Nanobody mutations against a COQ10 START domain protein

The target was the coenzyme Q-binding protein COQ10 START domain-containing protein.

Target sequence: MRHVELDALIPAEQAETVLHAVRRWERYPDLAPHVNATTVHSSYPDPNPSSSWELHFRSGLLRWTEDDTVLPESGEIRFEQSDGDFDSFTGTWTFRQSGQDVAVRFDADFDFGIPSLEGILDPIAERVIKETVAWALTGLYPAVRIQGGIELTEPAAVGA

Starting nanobody, numbered sequentially along its chain: QVQLQESGGGLVQAGGSLRLSCAASGTTYIINTMGWYRQAPGKERELVAGIRASGRTKYADSVKSRFTISRDNAKNTVYLQMNSLKPEDTAVYYCAARLLLFSGIDYWGQGTQVTVSS

Modelled complex:
Amino acid sequence: MRHVELDALIPAEQAETVLHAVRRWERYPDLAPHVNATTVHSSYPDPNPSSSWELHFRSGLLRWTEDDTVLPESGEIRFEQSDGDFDSFTGTWTFRQSGQDVAVRFDADFDFGIPSLEGILDPIAERVIKETVAWALTGLYPAVRIQGGIELTEPAAVGA
Amino acid sequence: QVQLQESGGGLVQAGGSLRLSCAASGTTYIINTMGWYRQAPGKERELVAGIRASGRTKYADSVKSRFTISRDNAKNTVYLQMNSLKPEDTAVYYCAARLLLFSGIDYWGQGTQVTVSS
């Protein structure tokens, strides 16, 4: 099992507004170069929000479908893979008002379920997921400050 | 390129048992998920059972207590033990495989007929 985390600060915004901007999963192919495609099956406030994802990953695609729990009053989006390439993938977005700014935390765990590949796949997947979150936040809010600073590079061409 | 070869289908009386096998060949990629789907005449293909490389399983509700899926990773082979067979289990059973991180392509076998007589 591998852990991914990212903390960011979005100046001059409201936490609930940022939460609703982040949950527009259909925008992610345009926001993040790693995202090949998304398909939104159901959106909040519908009872079972769900989406399918394809990320560019090594020479192929990393694919999953997730179920979301959207809790705007608590500033939280939880997700869990219902089907896909991971053995398990779960995570939480947290949005907290900090004065005039919004503190955003992404926190997730994944497992491919193939121990012989952990040393190879896990570090790459951790990086791809973290960069996808960073790209999305930067595209939504260009003034975002990501804790620790992250160098965002465009992925190499798939299959090149 | 991936080839899936089913075996073990046939005619059986209700209450009987069959064991299906599916061997995968022709790839060096990791087969992430293998499983069985079935299609009866005039119906859509439906999932019967799936198993991951980790051994994690999933079953259709209609078969959950009667069928058991298992996997031999060294042989890239999946098995479906079907017990307490009913006439409504009559269908063509298809083996399916999904390669880890391969470009969205699922692979299918040619199917094997299972017929359960009353």

All structures and binding outcomes here are computational estimates, and none has been measured.

1. The first variant combined N32R in CDR1 with R52L and S54H in CDR2, and predicted binding was greatly reduced. Nanobody N32 had hydrogen bonded to the backbone of target D85, R52 to the backbone of target G84 and F86, and S54 to target D87. The variant could not be placed reliably on the target. Disrupting this polar network was a likely cause, though no single mutation could be blamed.

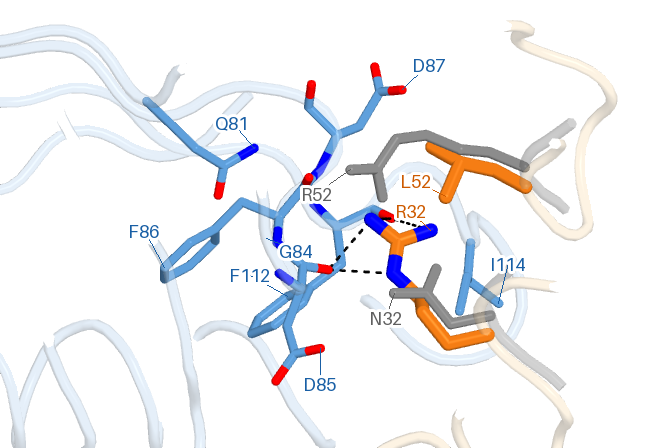
N32R and R52L near target G84, D85, F86 and D87, with old side chains in gray, new ones in orange and target residues in blue. In every panel, a dashed line is a polar contact in that particular model; only those that persist from model to model count as bonds in the text.

2. F102Y, in CDR3, improved predicted binding. The tyrosine kept the backbone hydrogen bond to target R63. Nearby, nanobody L101 gained packing and a backbone hydrogen bond with target D85, and nanobody R98 no longer sat close to the like-charged R63. The added hydroxyl may therefore have helped indirectly, by changing how the loop settled. This became the best design so far.

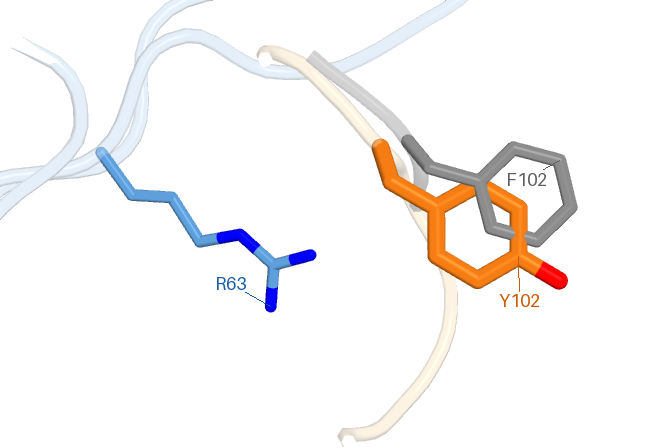
F102Y beside target R63.

3. Adding Y29L, N32L and T33V in CDR1 and L101F in CDR3 reduced predicted binding. Nanobody L32 rested against target D85 but had no amide to make asparagine's hydrogen bond. F101 met target R58 and L121, giving up leucine's contacts with F57, L62 and D85. The nanobody's Y102 also lost its bond to target R63, and the R98 charge repulsion returned. Positions 29 and 33 had little or no contact either way. All four mutations were discarded.

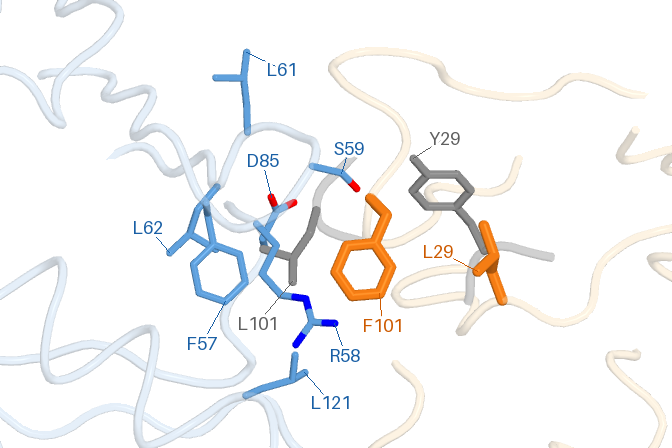
L101F and Y29L with target F57, R58, S59, L62, D85 and L121.

4. With A53I in CDR2, predicted binding improved. Alanine and isoleucine both lay against target I114, and no new contact partner appeared. The larger side chain probably covered that hydrophobic loop residue more fully. A53I joined F102Y in the best design so far.

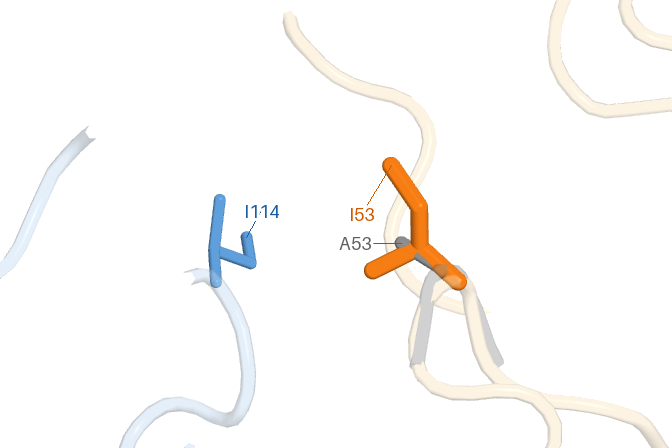
A53I beside target I114.

5. R56G in CDR2, together with R98N and L101I in CDR3, sharply reduced predicted binding, leaving no dependable model of the complex. Nanobody R56 and R98 had formed salt bridges with target D87 and D83, respectively, which neither glycine nor asparagine could replace. L101 had nestled among target F57, L62, F112 and L121. The variant thus altered both charge pairing and hydrophobic fit, and their effects could not be separated.

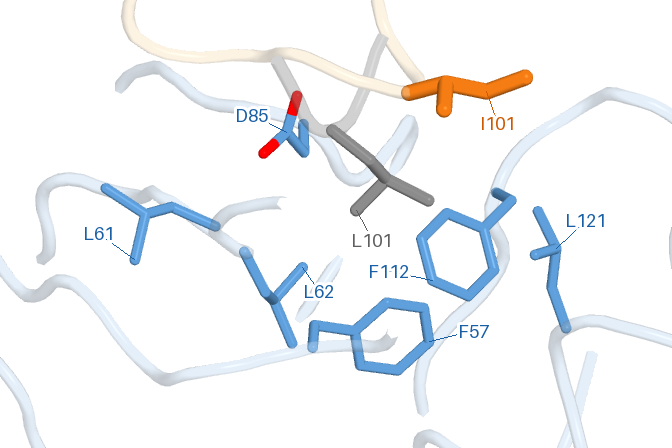
L101I near target F57, L62, F112 and L121, with the variant laid onto the earlier design's pose.

6. L101I on its own reduced predicted binding. Isoleucine still reached target F57, F112 and L121, and added contact with G60 and a backbone hydrogen bond with L61. However, it lost target L62 and D85, including the hydrogen bond to D85. Branching closer to the backbone apparently suited this patch less well, despite the identical size. The milder drop also suggested that the arginine mutations had contributed in variant 5.

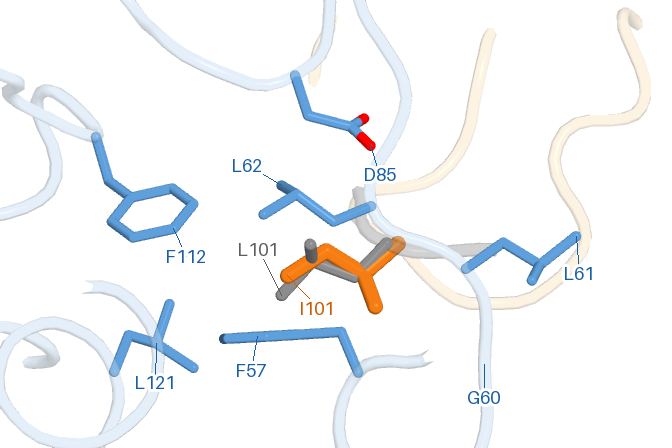
L101I among target F57, G60, L61, L62, D85, F112 and L121.

7. The combination of I31V in CDR1 with L101F and Y102H in CDR3 improved predicted binding. Unlike in variant 3, F101 retained all of leucine's target partners, and it added a backbone hydrogen bond with target L61. H102 kept the bond to target R63, while position 31 stayed off the interface. A few other contacts disappeared, including nanobody I30 with target L117. The aromatic ring may have filled the hydrophobic patch better, but its contribution was not isolated. All three mutations were carried forward.

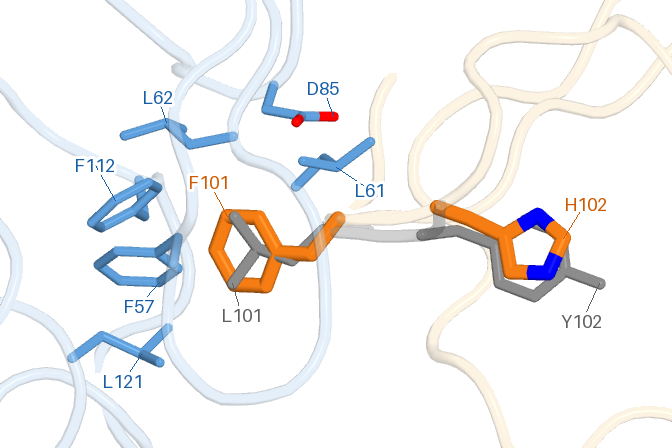
L101F and Y102H with target F57, L61, L62, D85, F112 and L121.

8. Predicted binding fell steeply with N32R, R56Y and F101V, and no credible binding arrangement emerged. Tyrosine could not reproduce the salt bridge from nanobody R56 to target D87. Arginine was much longer than the asparagine that had bonded to target D85, and valine offered the hydrophobic patch far less surface than phenylalanine. Any of these could have contributed.

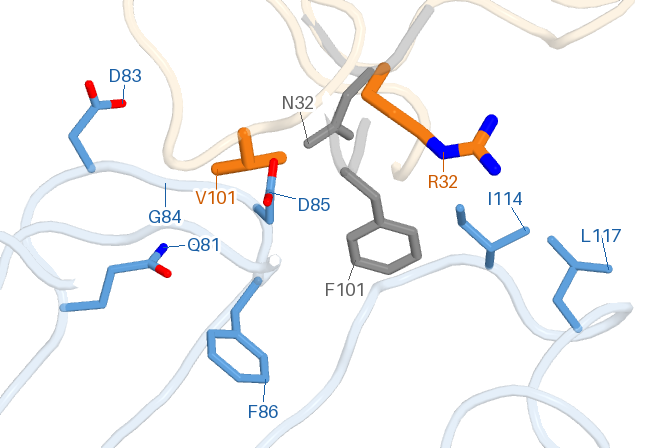
F101V and N32R near target D83, G84, D85 and F86, with the variant laid onto the earlier design's pose.

9. I30V, in CDR1, greatly reduced predicted binding. Isoleucine had pressed against target I114, whereas the shorter valine only grazed it. Nanobody F101 also lost its backbone hydrogen bond to target D85. This was a large effect for one carbon atom, suggesting that I30 helped hold the wider interface in position.

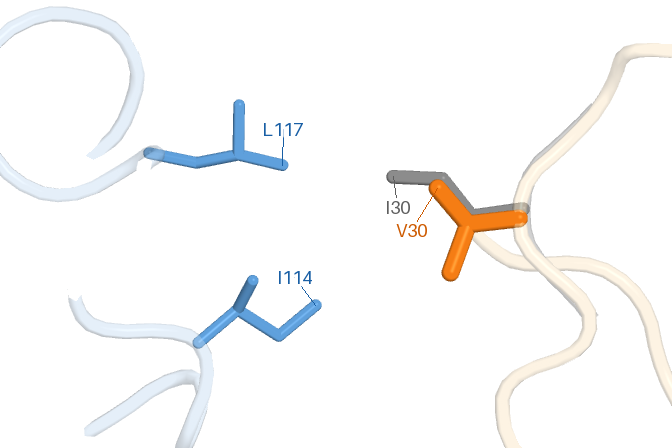
I30V near target I114 and L117.

10. H102F restored the starting residue at this CDR3 position and reduced predicted binding. The backbone hydrogen bond to target R63 survived, but neighboring contacts shifted. Nanobody S103 gained contact with target L61 and ceded its own R63 bond to nanobody G104, while F101 lost its bond to target D85. As in variant 2, position 102 seemed to act through the surrounding loop.

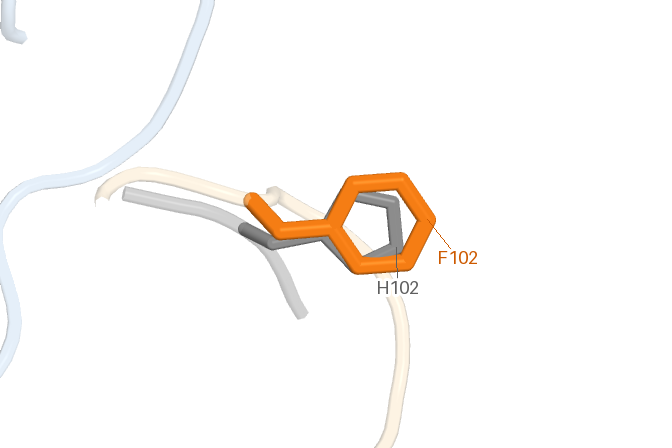
H102F, with no target residue close enough to be drawn.

11. D106T left predicted binding essentially unchanged. Neither aspartate nor threonine at this CDR3 position made lasting contact with the target, which fitted the indifference to losing a charge. The best design so far kept D106.

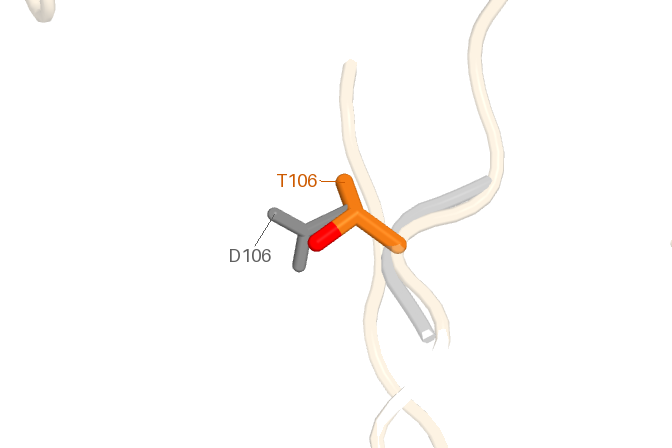
D106T, with no target residue close enough to be drawn.

12. Under H102E, predicted binding was reduced. Although glutamate could in principle pair with target R63, it only brushed R63 and L61, and histidine's backbone hydrogen bond was gone. Nanobody F101 again lost its bond to target D85, so the new charge brought no evident compensation.

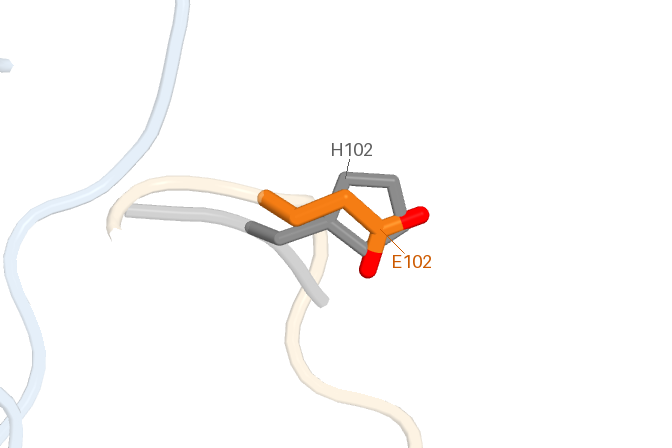
H102E, with no target residue close enough to be drawn.

13. H102D reduced predicted binding by a wide margin. Aspartate did form a salt bridge with target R63, along with a backbone hydrogen bond to target L61. But nanobody F101 lost its own bond to L61, as well as its packing and hydrogen bond with target D85. The attractive charge pair seemed to come at the cost of a more valuable arrangement next door.

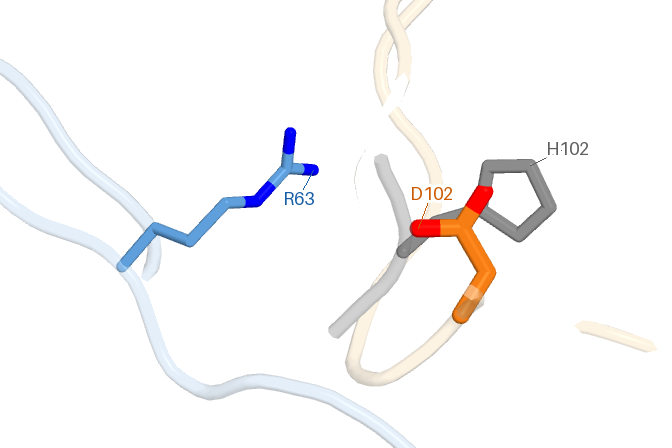
H102D beside target R63.

14. T28S and T33V in CDR1, with R98K and D106T in CDR3, improved predicted binding. Nanobody K98 did not maintain arginine's salt bridge with target D83, and H102 and S103 lost their backbone bonds to target R63. Positions 28, 33 and 106 had no persistent target contact before or after. The contacts did not explain the gain, but they showed that this design could do without those bonds. All four mutations entered the best design so far.

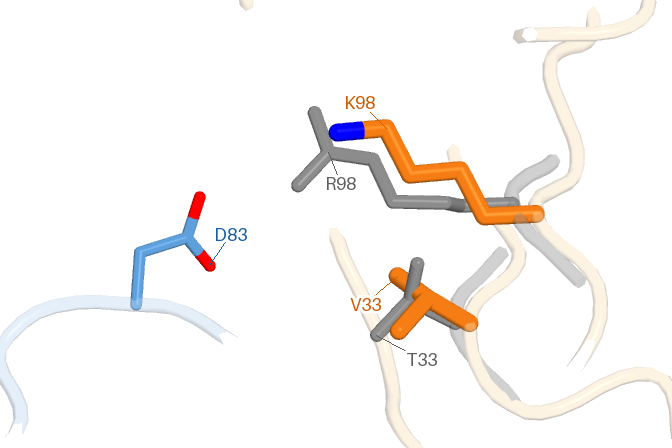
R98K and T33V with target D83.

15. A variant carrying S28T, N32Q, K58N and F101G had greatly reduced predicted binding and no trustworthy placement on the target. Nanobody positions 28 and 58 had been away from the interface, making the other mutations likelier causes. Glutamine lengthened the side chain that had bonded to target D85, and glycine removed the ring that had occupied the hydrophobic patch.

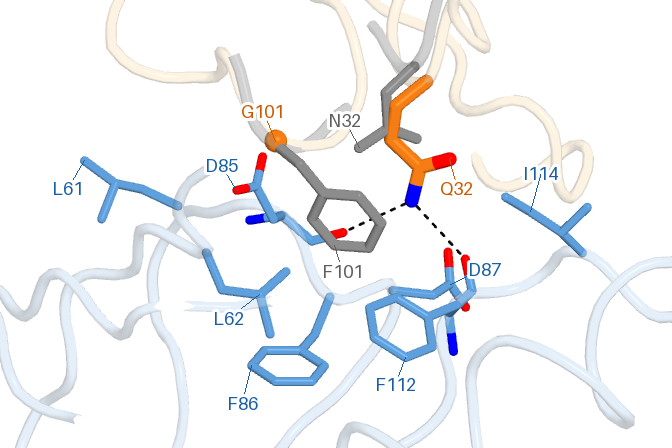
F101G and N32Q near target L61, L62, D85, F86 and F112.

16. K58N in CDR2, plus F101G, H102F and I105P in CDR3, also cut predicted binding severely. Here the contacts could be followed, and G101 retained none of phenylalanine's, not even the backbone hydrogen bonds. Nanobody position 102 touched the target only lightly before and after, while 58 and 105 stayed clear. Emptying the hydrophobic patch was the most evident loss, although proline may also have distorted the loop.

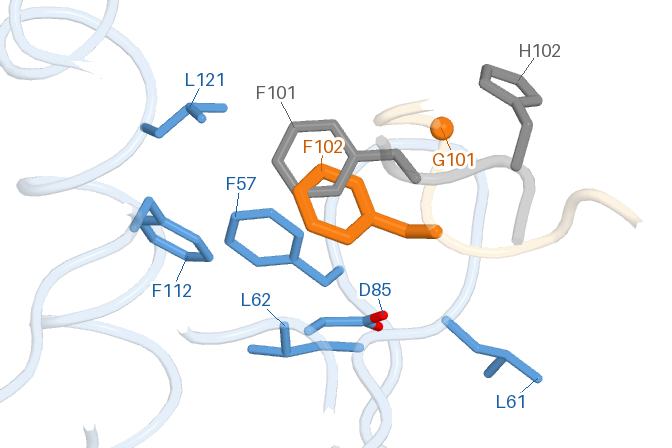
F101G and H102F near target F57, L62, F112 and L121, with the old binder laid onto the new pose.

17. With I30L, N32R and R52N, predicted binding was greatly reduced, and the complex could not be modelled with confidence. Nanobody R52 had bonded to the backbone of target G84, D85 and F86 while forming a salt bridge with D87. The short, neutral asparagine was unlikely to do both. The other mutations changed the residues facing target I114 and D85, so the blame could not be apportioned.

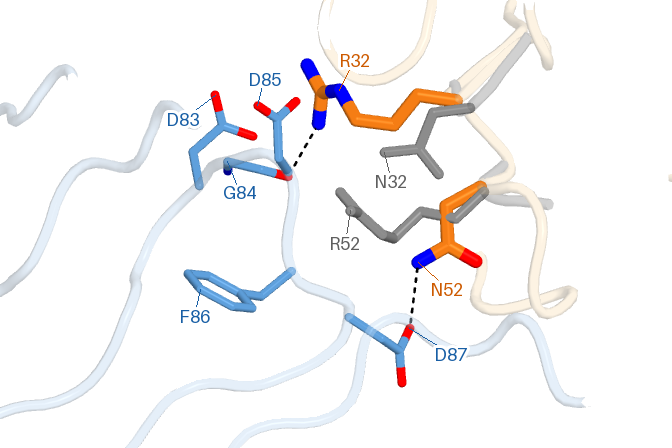
R52N and N32R near target D83, G84, D85, F86 and D87.

18. S28D, F101L and H102F together left predicted binding about unchanged. Nanobody L101 lost contact with target F112 and L121 but kept F57, L62 and the backbone hydrogen bonds to L61 and D85. F102 settled against target G60, and D28 stayed off the interface. H102F had been costly in variant 10, so its effect apparently depended on the other residues present. These mutations were not adopted.

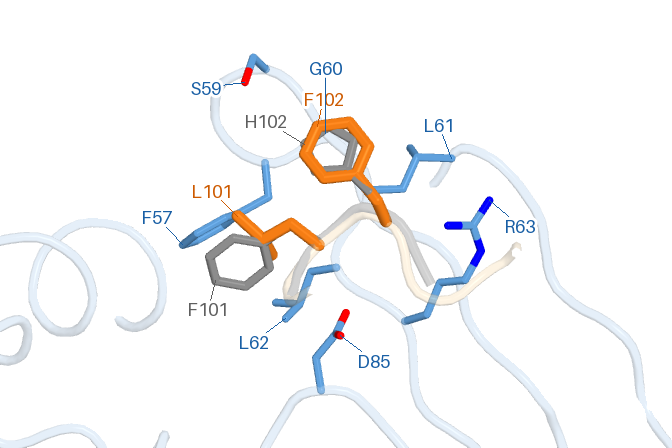
F101L and H102F with target F57, G60, L61, L62, R63 and D85.

The best design overall was variant 14, with greatly improved predicted binding over the start and a confidently modelled interface. It carried T28S, I31V, T33V, A53I, R98K, L101F, F102H and D106T.

Final sequence: QVQLQESGGGLVQAGGSLRLSCAASGTSYIVNVMGWYRQAPGKERELVAGIRISGRTKYADSVKSRFTISRDNAKNTVYLQMNSLKPEDTAVYYCAAKLLFHSGITYWGQGTQVTVSS

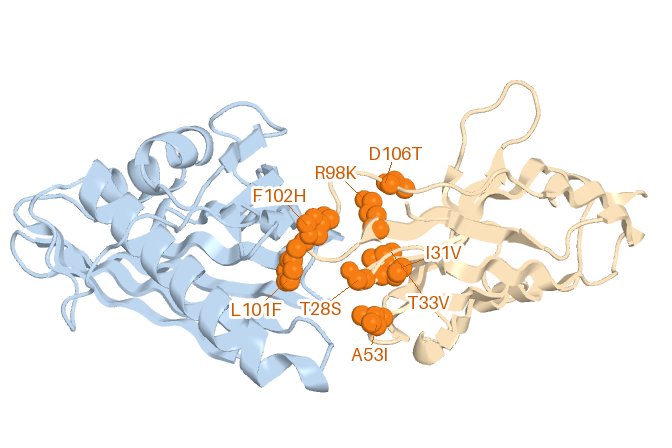
The final complex, with the target in pale blue, the nanobody in pale orange and side chains that differ from the start as orange spheres.

The predictions favored a large hydrophobic side chain at nanobody position 101, either phenylalanine or leucine, facing target F57, L62, F112 and L121. Isoleucine fared worse, as did every variant with valine or glycine there. The backbone hydrogen bond from this position to target D85 was a useful sign, since variants that lost it all had reduced predicted binding. Target I114 was best covered by isoleucines at nanobody positions 30 and 53.

Along the target's acidic stretch from G84 to D87, the predictions favored keeping the nanobody's N32 and S54 as compact hydrogen bonding residues and R52 and R56 as long, positive ones. Every variant that replaced any of them fared worse, although none was changed alone.

At nanobody position 102, a neutral, polar ring such as histidine or tyrosine was favored, while acidic residues were best avoided despite the nearby target R63. The salt bridge to target D83 was dispensable in the final design. Overall, the predictions favored filling the hydrophobic sites and preserving the bonds around target D85 and D87 over adding a charge pair that disturbed them.